User: The target is a helix-turn-helix transcriptional regulator from Coprobacillaceae.

Target sequence: MSSKKLPLITLRKTRLKNNLRQKDIAYVLGCTTQYYSQLERGINVLSYDYATRLALMFNTTPDELFFEEYKKVYIKM

Starting antibody Fv, with heavy (HC) and light (LC) chains each numbered sequentially: VH: EVQLVESGGGLVQPGGSLRLSCVASGFTSDIIYMNWVRQAPGKGLEWLSYILIEINYKYYADSVKGRFTISRDNAKNSMYLQMNSLRAEDTAVYYCVRTVFESIGGRYFRLMDSWGQGTLVTVSS VL: DIVMTQSPLSLPVTPGEPASISCRSSQSLLYHGLNYLDWYLQKPGQSPQLLIYLASNRASGVPDRFSGSGSGTDFTLKISRVEAEDVGVYYCMQSYKGFTFGQGTRLEIK

Predicted complex (target, then binder):
Amino acid sequence: MSSKKLPLITLRKTRLKNNLRQKDIAYVLGCTTQYYSQLERGINVLSYDYATRLALMFNTTPDELFFEEYKKVYIKM
Amino acid sequence: EVQLVESGGGLVQPGGSLRLSCVASGFTSDIIYMNWVRQAPGKGLEWLSYILIEINYKYYADSVKGRFTISRDNAKNSMYLQMNSLRAEDTAVYYCVRTVFESIGGRYFRLMDSWGQGTLVTVSS
Amino acid sequence: DIVMTQSPLSLPVTPGEPASISCRSSQSLLYHGLNYLDWYLQKPGQSPQLLIYLASNRASGVPDRFSGSGSGTDFTLKISRVEAEDVGVYYCMQSYKGFTFGQGTRLEIK
């Protein structure tokens, strides 16, 4: 599944800009730090549920938080 | 039962500073945002800032960014709003408000479920 | 930024009559089957209290005479029979991108 290999660059930049550790985000999502790391690295598929929770946490929308990843997929088509 | 009590309001001159406090009790949810919302006399409600308590993540409305700072006291279940460079238009009742993550059918949303009584800030010469 | 617009801003009502308040957002609040729109009532001298969440769900303790409807950008709060205790200012609020309140609708007994 090719979408699993798309790193979530905007999410990572947002986390780092806010001085948050991966374990802090994992806490909010209710998952392990390892699982969140795999989401951020594009190894695990980002579900609608996690996309929504991350966007709500950062006071933004799923489109805004994950737009760059969709743009990269679209361009490579 | 969640209870929120604001304090620290008062009269201050333009350009001055003031720190508001909110004491919260009855936190039973795992993920909680604490917010400041204000209401100028005879006017509507304006959201200002939140902090995500457990991970100390903060967000500000553009109207107060750079002038107001939200913070918390880990030991005391207290939240603060430091207000600097105050202007007459900052005159308002300031509310402390809890927001929680909730879900319906696995779909998530935020809910402002508890409001304090408010504390009045008057900015006047 | 999402702009929330309420109408009317003032709503005089005879007791026992219905009331309806409109709220519009500058962007759709519908995402993945949920409408991120809440309604609050601020009674005179009191803090705001939650009435309706996600457009149509009544909060705990809210009487059946209050109902919410709408989707996307257009939402309505209805009171089937206004009582004296319903006096106050009604606010809609979007929670999709940050938090934004409408201007408020002052409901008064005439």

Expert: All structures and effects here come from comparing computed models, not from measurements.

User: If HC Y33Q, Y50R and F109G were adopted, would they be worth keeping?

Expert: No, predicted binding declines, so the starting design remains the template. HC Tyr33 in CDR-H1 hydrogen-bonds to the backbone of target Leu56 and Met57, whereas glutamine makes no lasting contact. HC Arg50 takes over those bonds but gives up tyrosine's contact with target Asn59. HC Gly109 loses a faint touch on Leu56, and HC Arg110 loses its bond to Asn59. No single edit can be blamed.

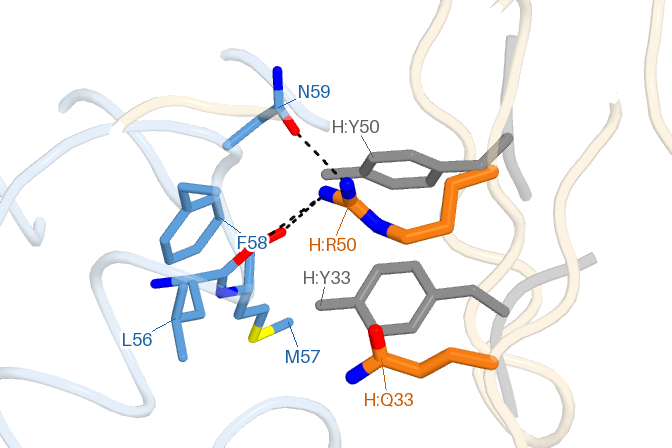
HC Y50R and Y33Q near target Leu56, Met57 and Asn59, with old side chains gray, new ones orange and target residues blue. Here and below, any dashes link polar atoms that lie close in one sampled model; the discussion ignores those that don't recur across predictions.

User: Does the HC S103T variant bind more tightly than the template?

Expert: No, about as tightly in the prediction, and the template stays. Neither side chain at this CDR-H3 position steadily contacts the target.

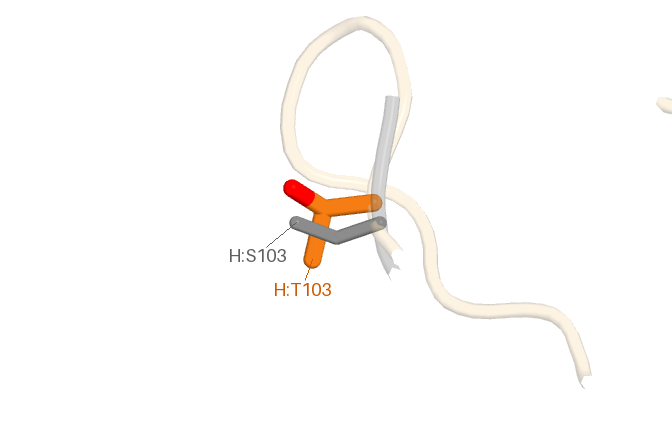
HC S103T, with no target residue close enough to draw.

User: True or false: with HC Y33F, HC R110K and LC Y96F, the antibody no longer binds as well.

Expert: False; it is predicted to bind better, and this variant becomes the template. HC Phe33 trades backbone hydrogen bonds for packing against target Met57. HC Lys110 keeps arginine's packing and backbone bond at target Leu56, but not the bond to Asn59. LC Phe96 in CDR-L3 adds target Pro62 to its Thr61 contact. HC Ile55, HC Tyr57 and LC Lys97 also gain contacts. Better packing may outweigh the lost bonds, though the credit cannot be divided.

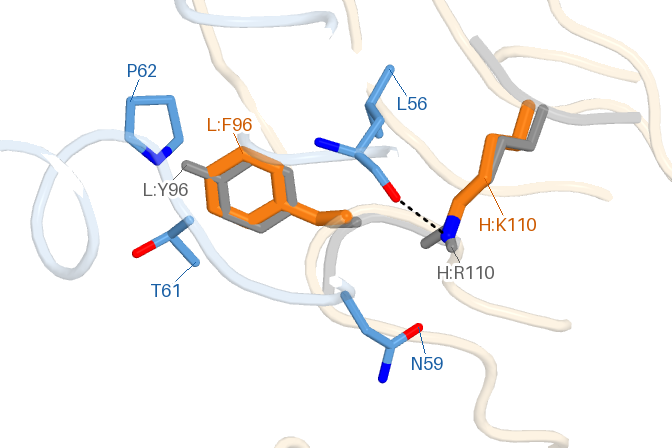
LC Y96F and HC R110K beside target Leu56, Asn59, Thr61 and Pro62.

User: Give me a call on LC H32S: keep, cut or indifferent?

Expert: Indifferent; modelled binding is flat, so histidine stays. Serine preserves this CDR-L1 contact with target Tyr48 and adds a hydrogen bond to Thr52, while LC Tyr36 settles against target Leu56. The contacts don't explain the lack of gain.

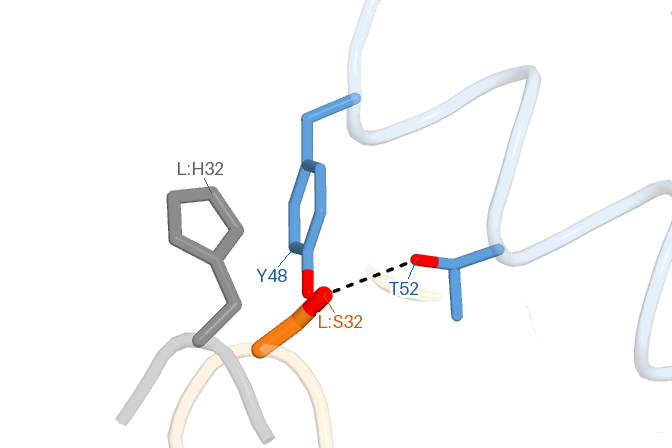
LC H32S beside target Tyr48 and Thr52.

User: Tell me if HC G106S compromises binding.

Expert: No, predicted binding is intact, though the edit isn't adopted. Glycine and serine both merely graze target Asp49 from CDR-H3.

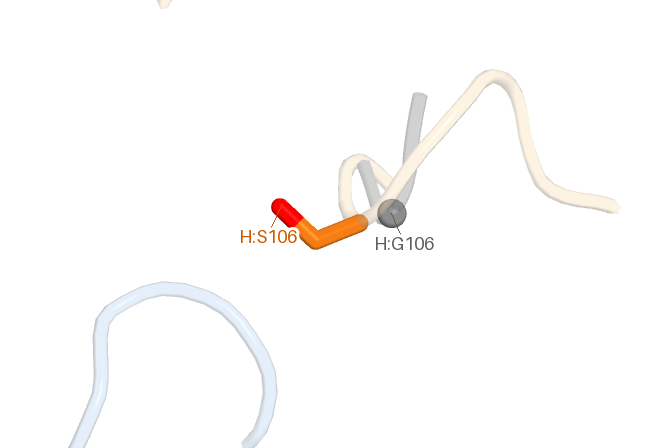
HC G106S, with no target residue within drawing range.

User: Evaluate the effect of HC F33T, HC Y108I and LC Y36I on affinity.

Expert: Predicted affinity falls sharply, and the template stands. In it, HC Phe33 rests on target Met57, HC Tyr108 lies against Asp49 and Arg53, and LC Tyr36 brushes Thr52 and Leu56. The variant has no reliable pose, so its contacts are unknown. Swapping these rings for beta-branched side chains may remove too much complementary surface.

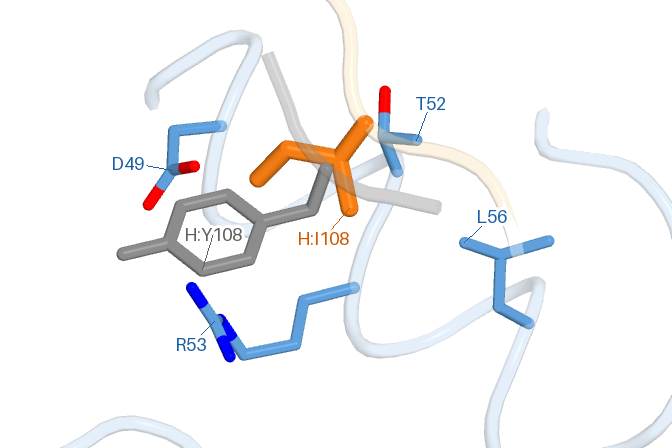
HC Y108I with target Asp49, Thr52, Arg53 and Leu56.

User: Would HC Y108P be worth keeping?

Expert: Yes, computed binding improves, making this the template. Proline retains tyrosine's contacts with target Asp49 and Arg53 and adds Thr52 and Leu56. Its compact ring probably nestles closer to this helix, and its restricted backbone may steady CDR-H3.

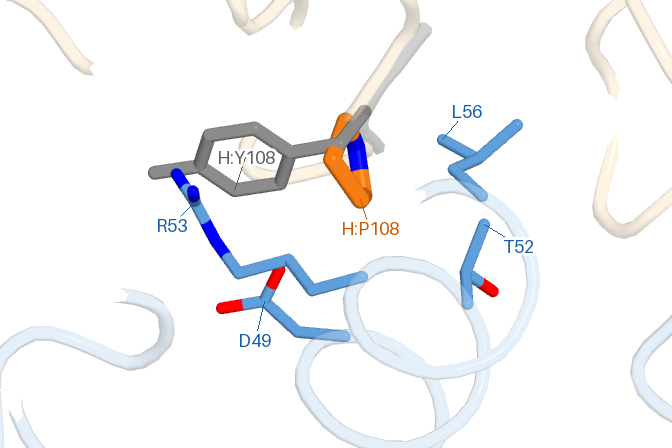
HC Y108P beside target Asp49, Thr52, Arg53 and Leu56.

User: Does HC Y57F give tighter binding than the template?

Expert: No, the prediction is about level, so the template is unchanged. Both rings reach from CDR-H2 to target Asn18, Leu20, Met57 and Phe58, suggesting that the hydroxyl contributes little.

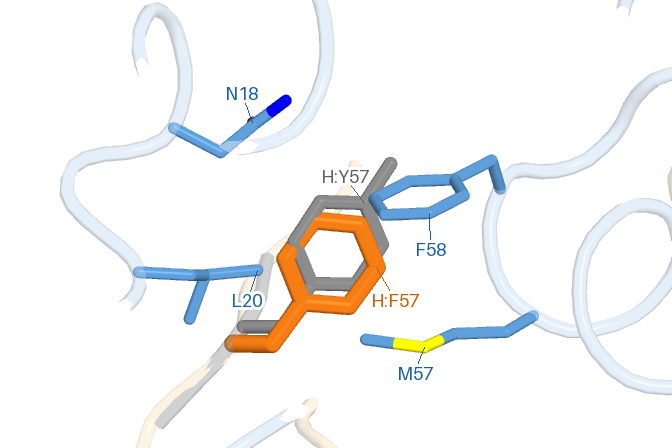
HC Y57F among target Asn18, Leu20, Met57 and Phe58.

User: True or false: with HC I55L, LC H32N and LC Y36W, binding falls below the template's.

Expert: True, it is predicted to bind far less well, and the variant is dropped. HC Leu55 adds target Leu20 to isoleucine's Asp24 and Tyr27, and LC Trp36 presses on Thr52 and Leu56, which tyrosine only skims. But LC Asn32 loosens the contact with target Tyr48, HC Tyr57 loses Leu20, HC Phe101 loses Met57 and HC Pro108 loses Leu56. The new side chains may displace useful neighbours.

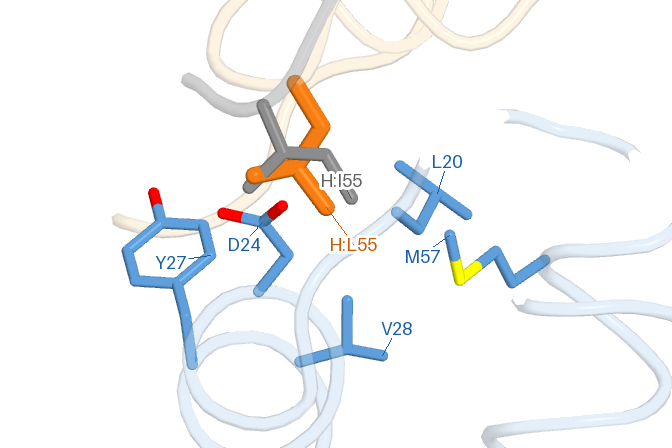
HC I55L near target Leu20, Asp24 and Tyr27.

User: Keep, cut or indifferent on HC I55D, G106M and P108L?

Expert: Cut; predicted binding is much worse, with no trustworthy pose to inspect. HC Asp55 could put a negative charge beside target Asp24, where isoleucine sits. HC Leu108 gives up proline's fit against the Asp49 to Leu56 stretch, and HC Met106 adds bulk near target Asp49. Any of these might be responsible.

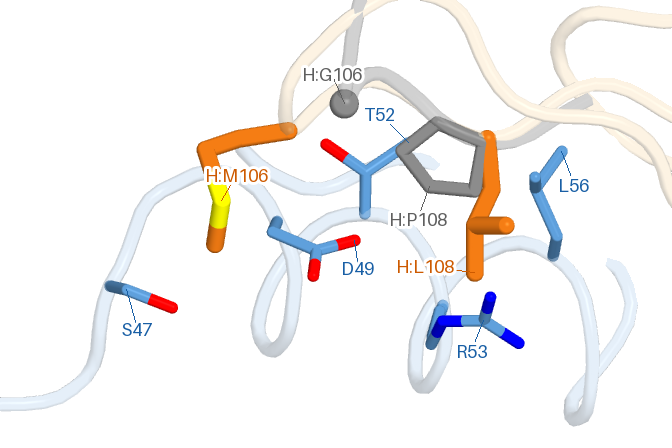
HC P108L and G106M laid onto the template's pose, near target Asp49, Thr52, Arg53 and Leu56.

User: Does HC Y57L compromise binding?

Expert: It doesn't; it strengthens predicted binding and is carried into the template. Leucine keeps target Asn18, Met57 and Phe58 but releases Leu20, which HC Ile55 picks up. HC Leu52 gains target Val28, and HC Tyr59 hydrogen-bonds to Asn18. Since phenylalanine makes no difference here, a smaller, nonaromatic side chain may be what lets the neighbours settle in.

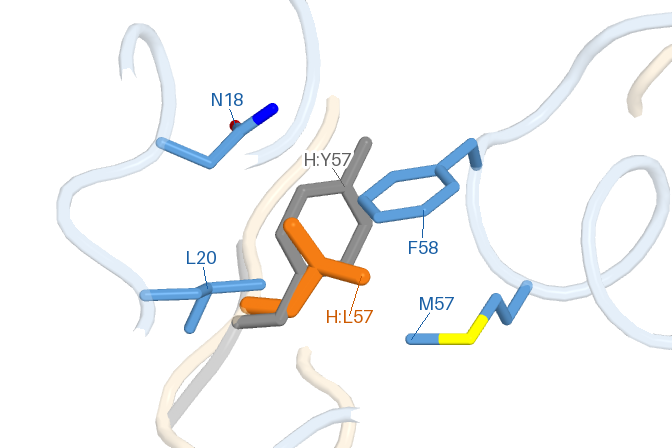
HC Y57L among target Asn18, Leu20, Met57 and Phe58.

User: How do HC S103T, I104L and R107T affect affinity?

Expert: They have no discernible effect on predicted affinity and aren't retained. HC position 103 grazes target Arg53 either way, 104 stays clear of the target, and Thr107 loses only arginine's marginal contact with target Asp49.

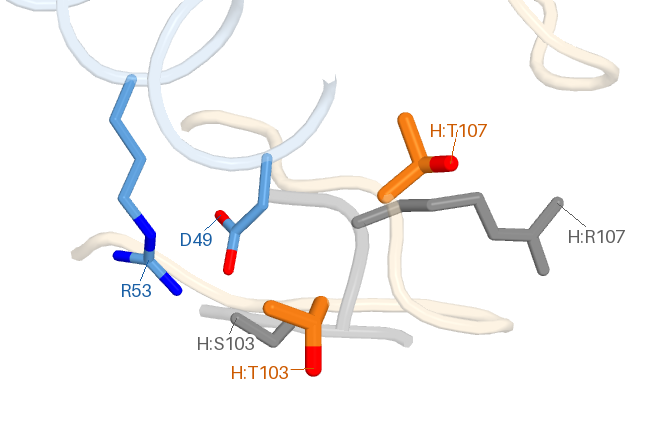
HC S103T and R107T near target Asp49 and Arg53.

User: If HC I55Y were adopted, would it be worth keeping?

Expert: No, modelled binding declines, so isoleucine stays. Tyrosine adds target Tyr27 and Val28 to Leu20 and Asp24. However, HC Leu52 loses Val28, HC Glu54 loses Tyr27, and HC Tyr59 loses its bond to Asn18. The large ring seems to gain contacts at the expense of the rest of CDR-H2.

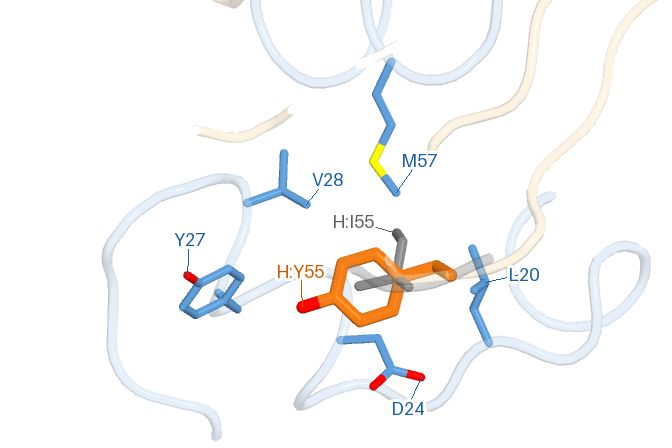
HC I55Y beside target Leu20, Asp24, Tyr27 and Val28.

User: Does the variant with HC L57G, Y59R and R107K bind more tightly?

Expert: No, far less tightly by prediction, and the template holds. HC Gly57 abandons leucine's packing on target Asn18, Met57 and Phe58, only skimming Leu20. HC Arg59 keeps the Phe58 and Asn59 contacts but not the Asn18 bond, and HC Lys107 drifts off target Asp49. HC Tyr50, Leu52 and Pro108 also lose contacts, despite gains at HC Ile55 and Lys110. The gap at position 57 is a plausible cause, but isn't isolated.

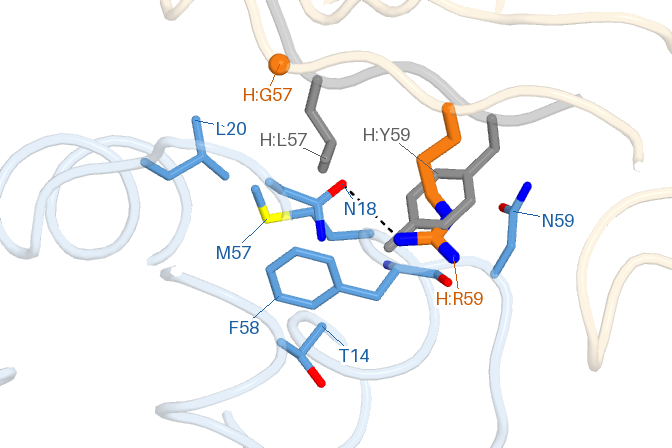
HC Y59R and L57G near target Asn18, Leu20, Met57, Phe58 and Asn59.

User: True or false: HC I104L weakens binding.

Expert: False; it is expected to bind just as well, and the template stays. Neither isomer holds a contact with the target.

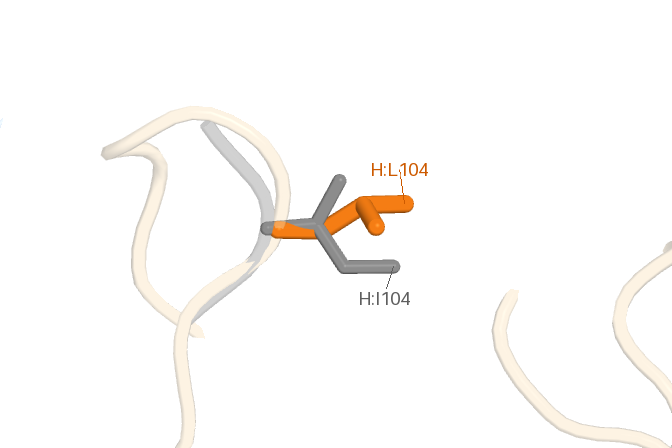
HC I104L, with no target residue near enough to show.

User: What's your call on HC G106A, HC K110F and LC Y31L?

Expert: Indifferent; predicted binding is flat, so none carries forward. HC Ala106 still grazes target Asp49. HC Phe110 rests on target Leu56 without lysine's backbone bond, and LC Leu31 keeps Pro62 but loses Thr52. HC Phe101 and LC Phe96 shed contacts too. The contacts don't explain why these losses are tolerated.

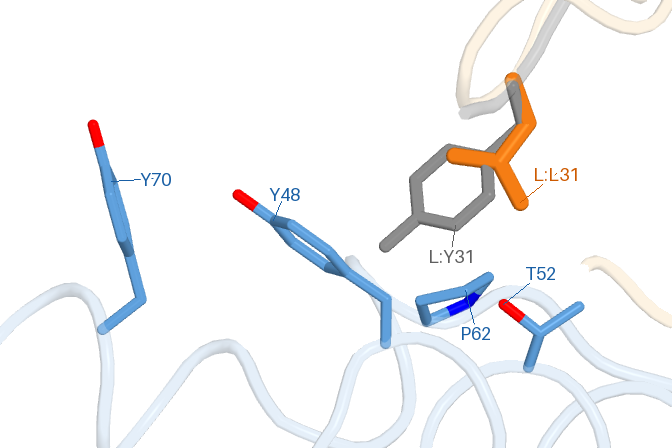
LC Y31L near target Tyr48, Thr52 and Pro62.

User: Tell me if HC G105D compromises binding.

Expert: No, computed binding is intact, and the template is unchanged. Neither residue engages the target, so the added charge probably sits in solvent.

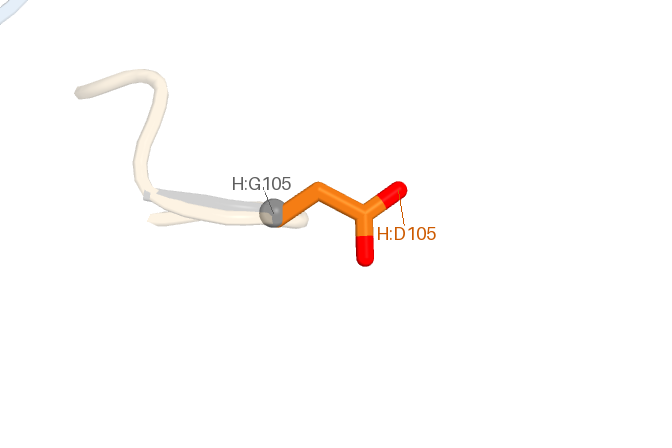
HC G105D, with no target residue close enough to appear.

User: Evaluate HC F101W, LC Y36K and LC G98V for affinity.

Expert: Predicted affinity drops steeply, so all are discarded. HC Trp101 covers target Val28, Arg53, Leu56 and Met57, as phenylalanine does, while LC Lys36 only brushes Leu56. LC Val98 turns a faint touch on target Asn59 into packing and a backbone hydrogen bond, and LC Tyr31 and His32 gain bonds too. Yet HC Phe33 loses target Met57, and HC Tyr50 loses its backbone bonds to Met57 and Asn59. Added bulk may pry open the centre of the interface.

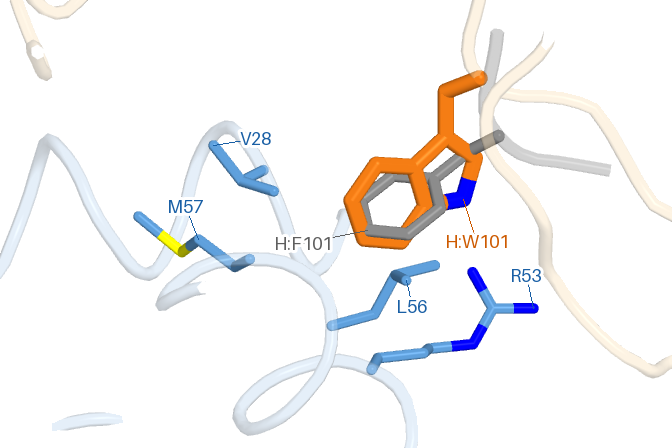
HC F101W against target Val28, Arg53, Leu56 and Met57.

User: Which design comes out best?

Expert: The template carrying HC Y33F, Y57L, Y108P and R110K with LC Y96F. It has a confidently modelled interface and is predicted to bind far better than the starting design.

Final sequence: VH: EVQLVESGGGLVQPGGSLRLSCVASGFTSDIIFMNWVRQAPGKGLEWLSYILIEINLKYYADSVKGRFTISRDNAKNSMYLQMNSLRAEDTAVYYCVRTVFESIGGRPFKLMDSWGQGTLVTVSS VL: DIVMTQSPLSLPVTPGEPASISCRSSQSLLYHGLNYLDWYLQKPGQSPQLLIYLASNRASGVPDRFSGSGSGTDFTLKISRVEAEDVGVYYCMQSFKGFTFGQGTRLEIK

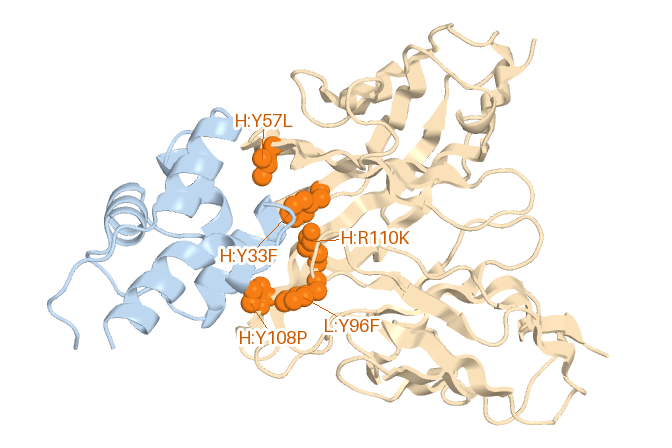
The final complex, with the target pale blue, the binder pale orange and side chains that differ from the start as orange spheres.

User: What does this target want from a binder?

Expert: The predictions favor close, mostly hydrophobic packing around target Leu56 and Met57, supplied by HC Phe33, Leu52 and Phe101, with backbone hydrogen bonds from HC Tyr50 and Lys110, though the lysine appears replaceable. The clearest preferences are proline at HC 108 against the helix bearing target Asp49 to Leu56, leucine rather than an aromatic ring at HC 57, and isoleucine over tyrosine at HC 55. That CDR-H2 arrangement seems to let HC Tyr59 bond to target Asn18.

At the edge, LC Phe96 covers target Thr61 and Pro62, and LC Lys97 forms a salt bridge with Glu64. HC 103 to 107 offer little gain from the edits tried.

The models argue against bulk that displaces neighbours and against stripping side chains from the central patch. Replacing LC Tyr36 also looks risky, although it is never edited alone. An added contact is of little use if it costs the surrounding fit.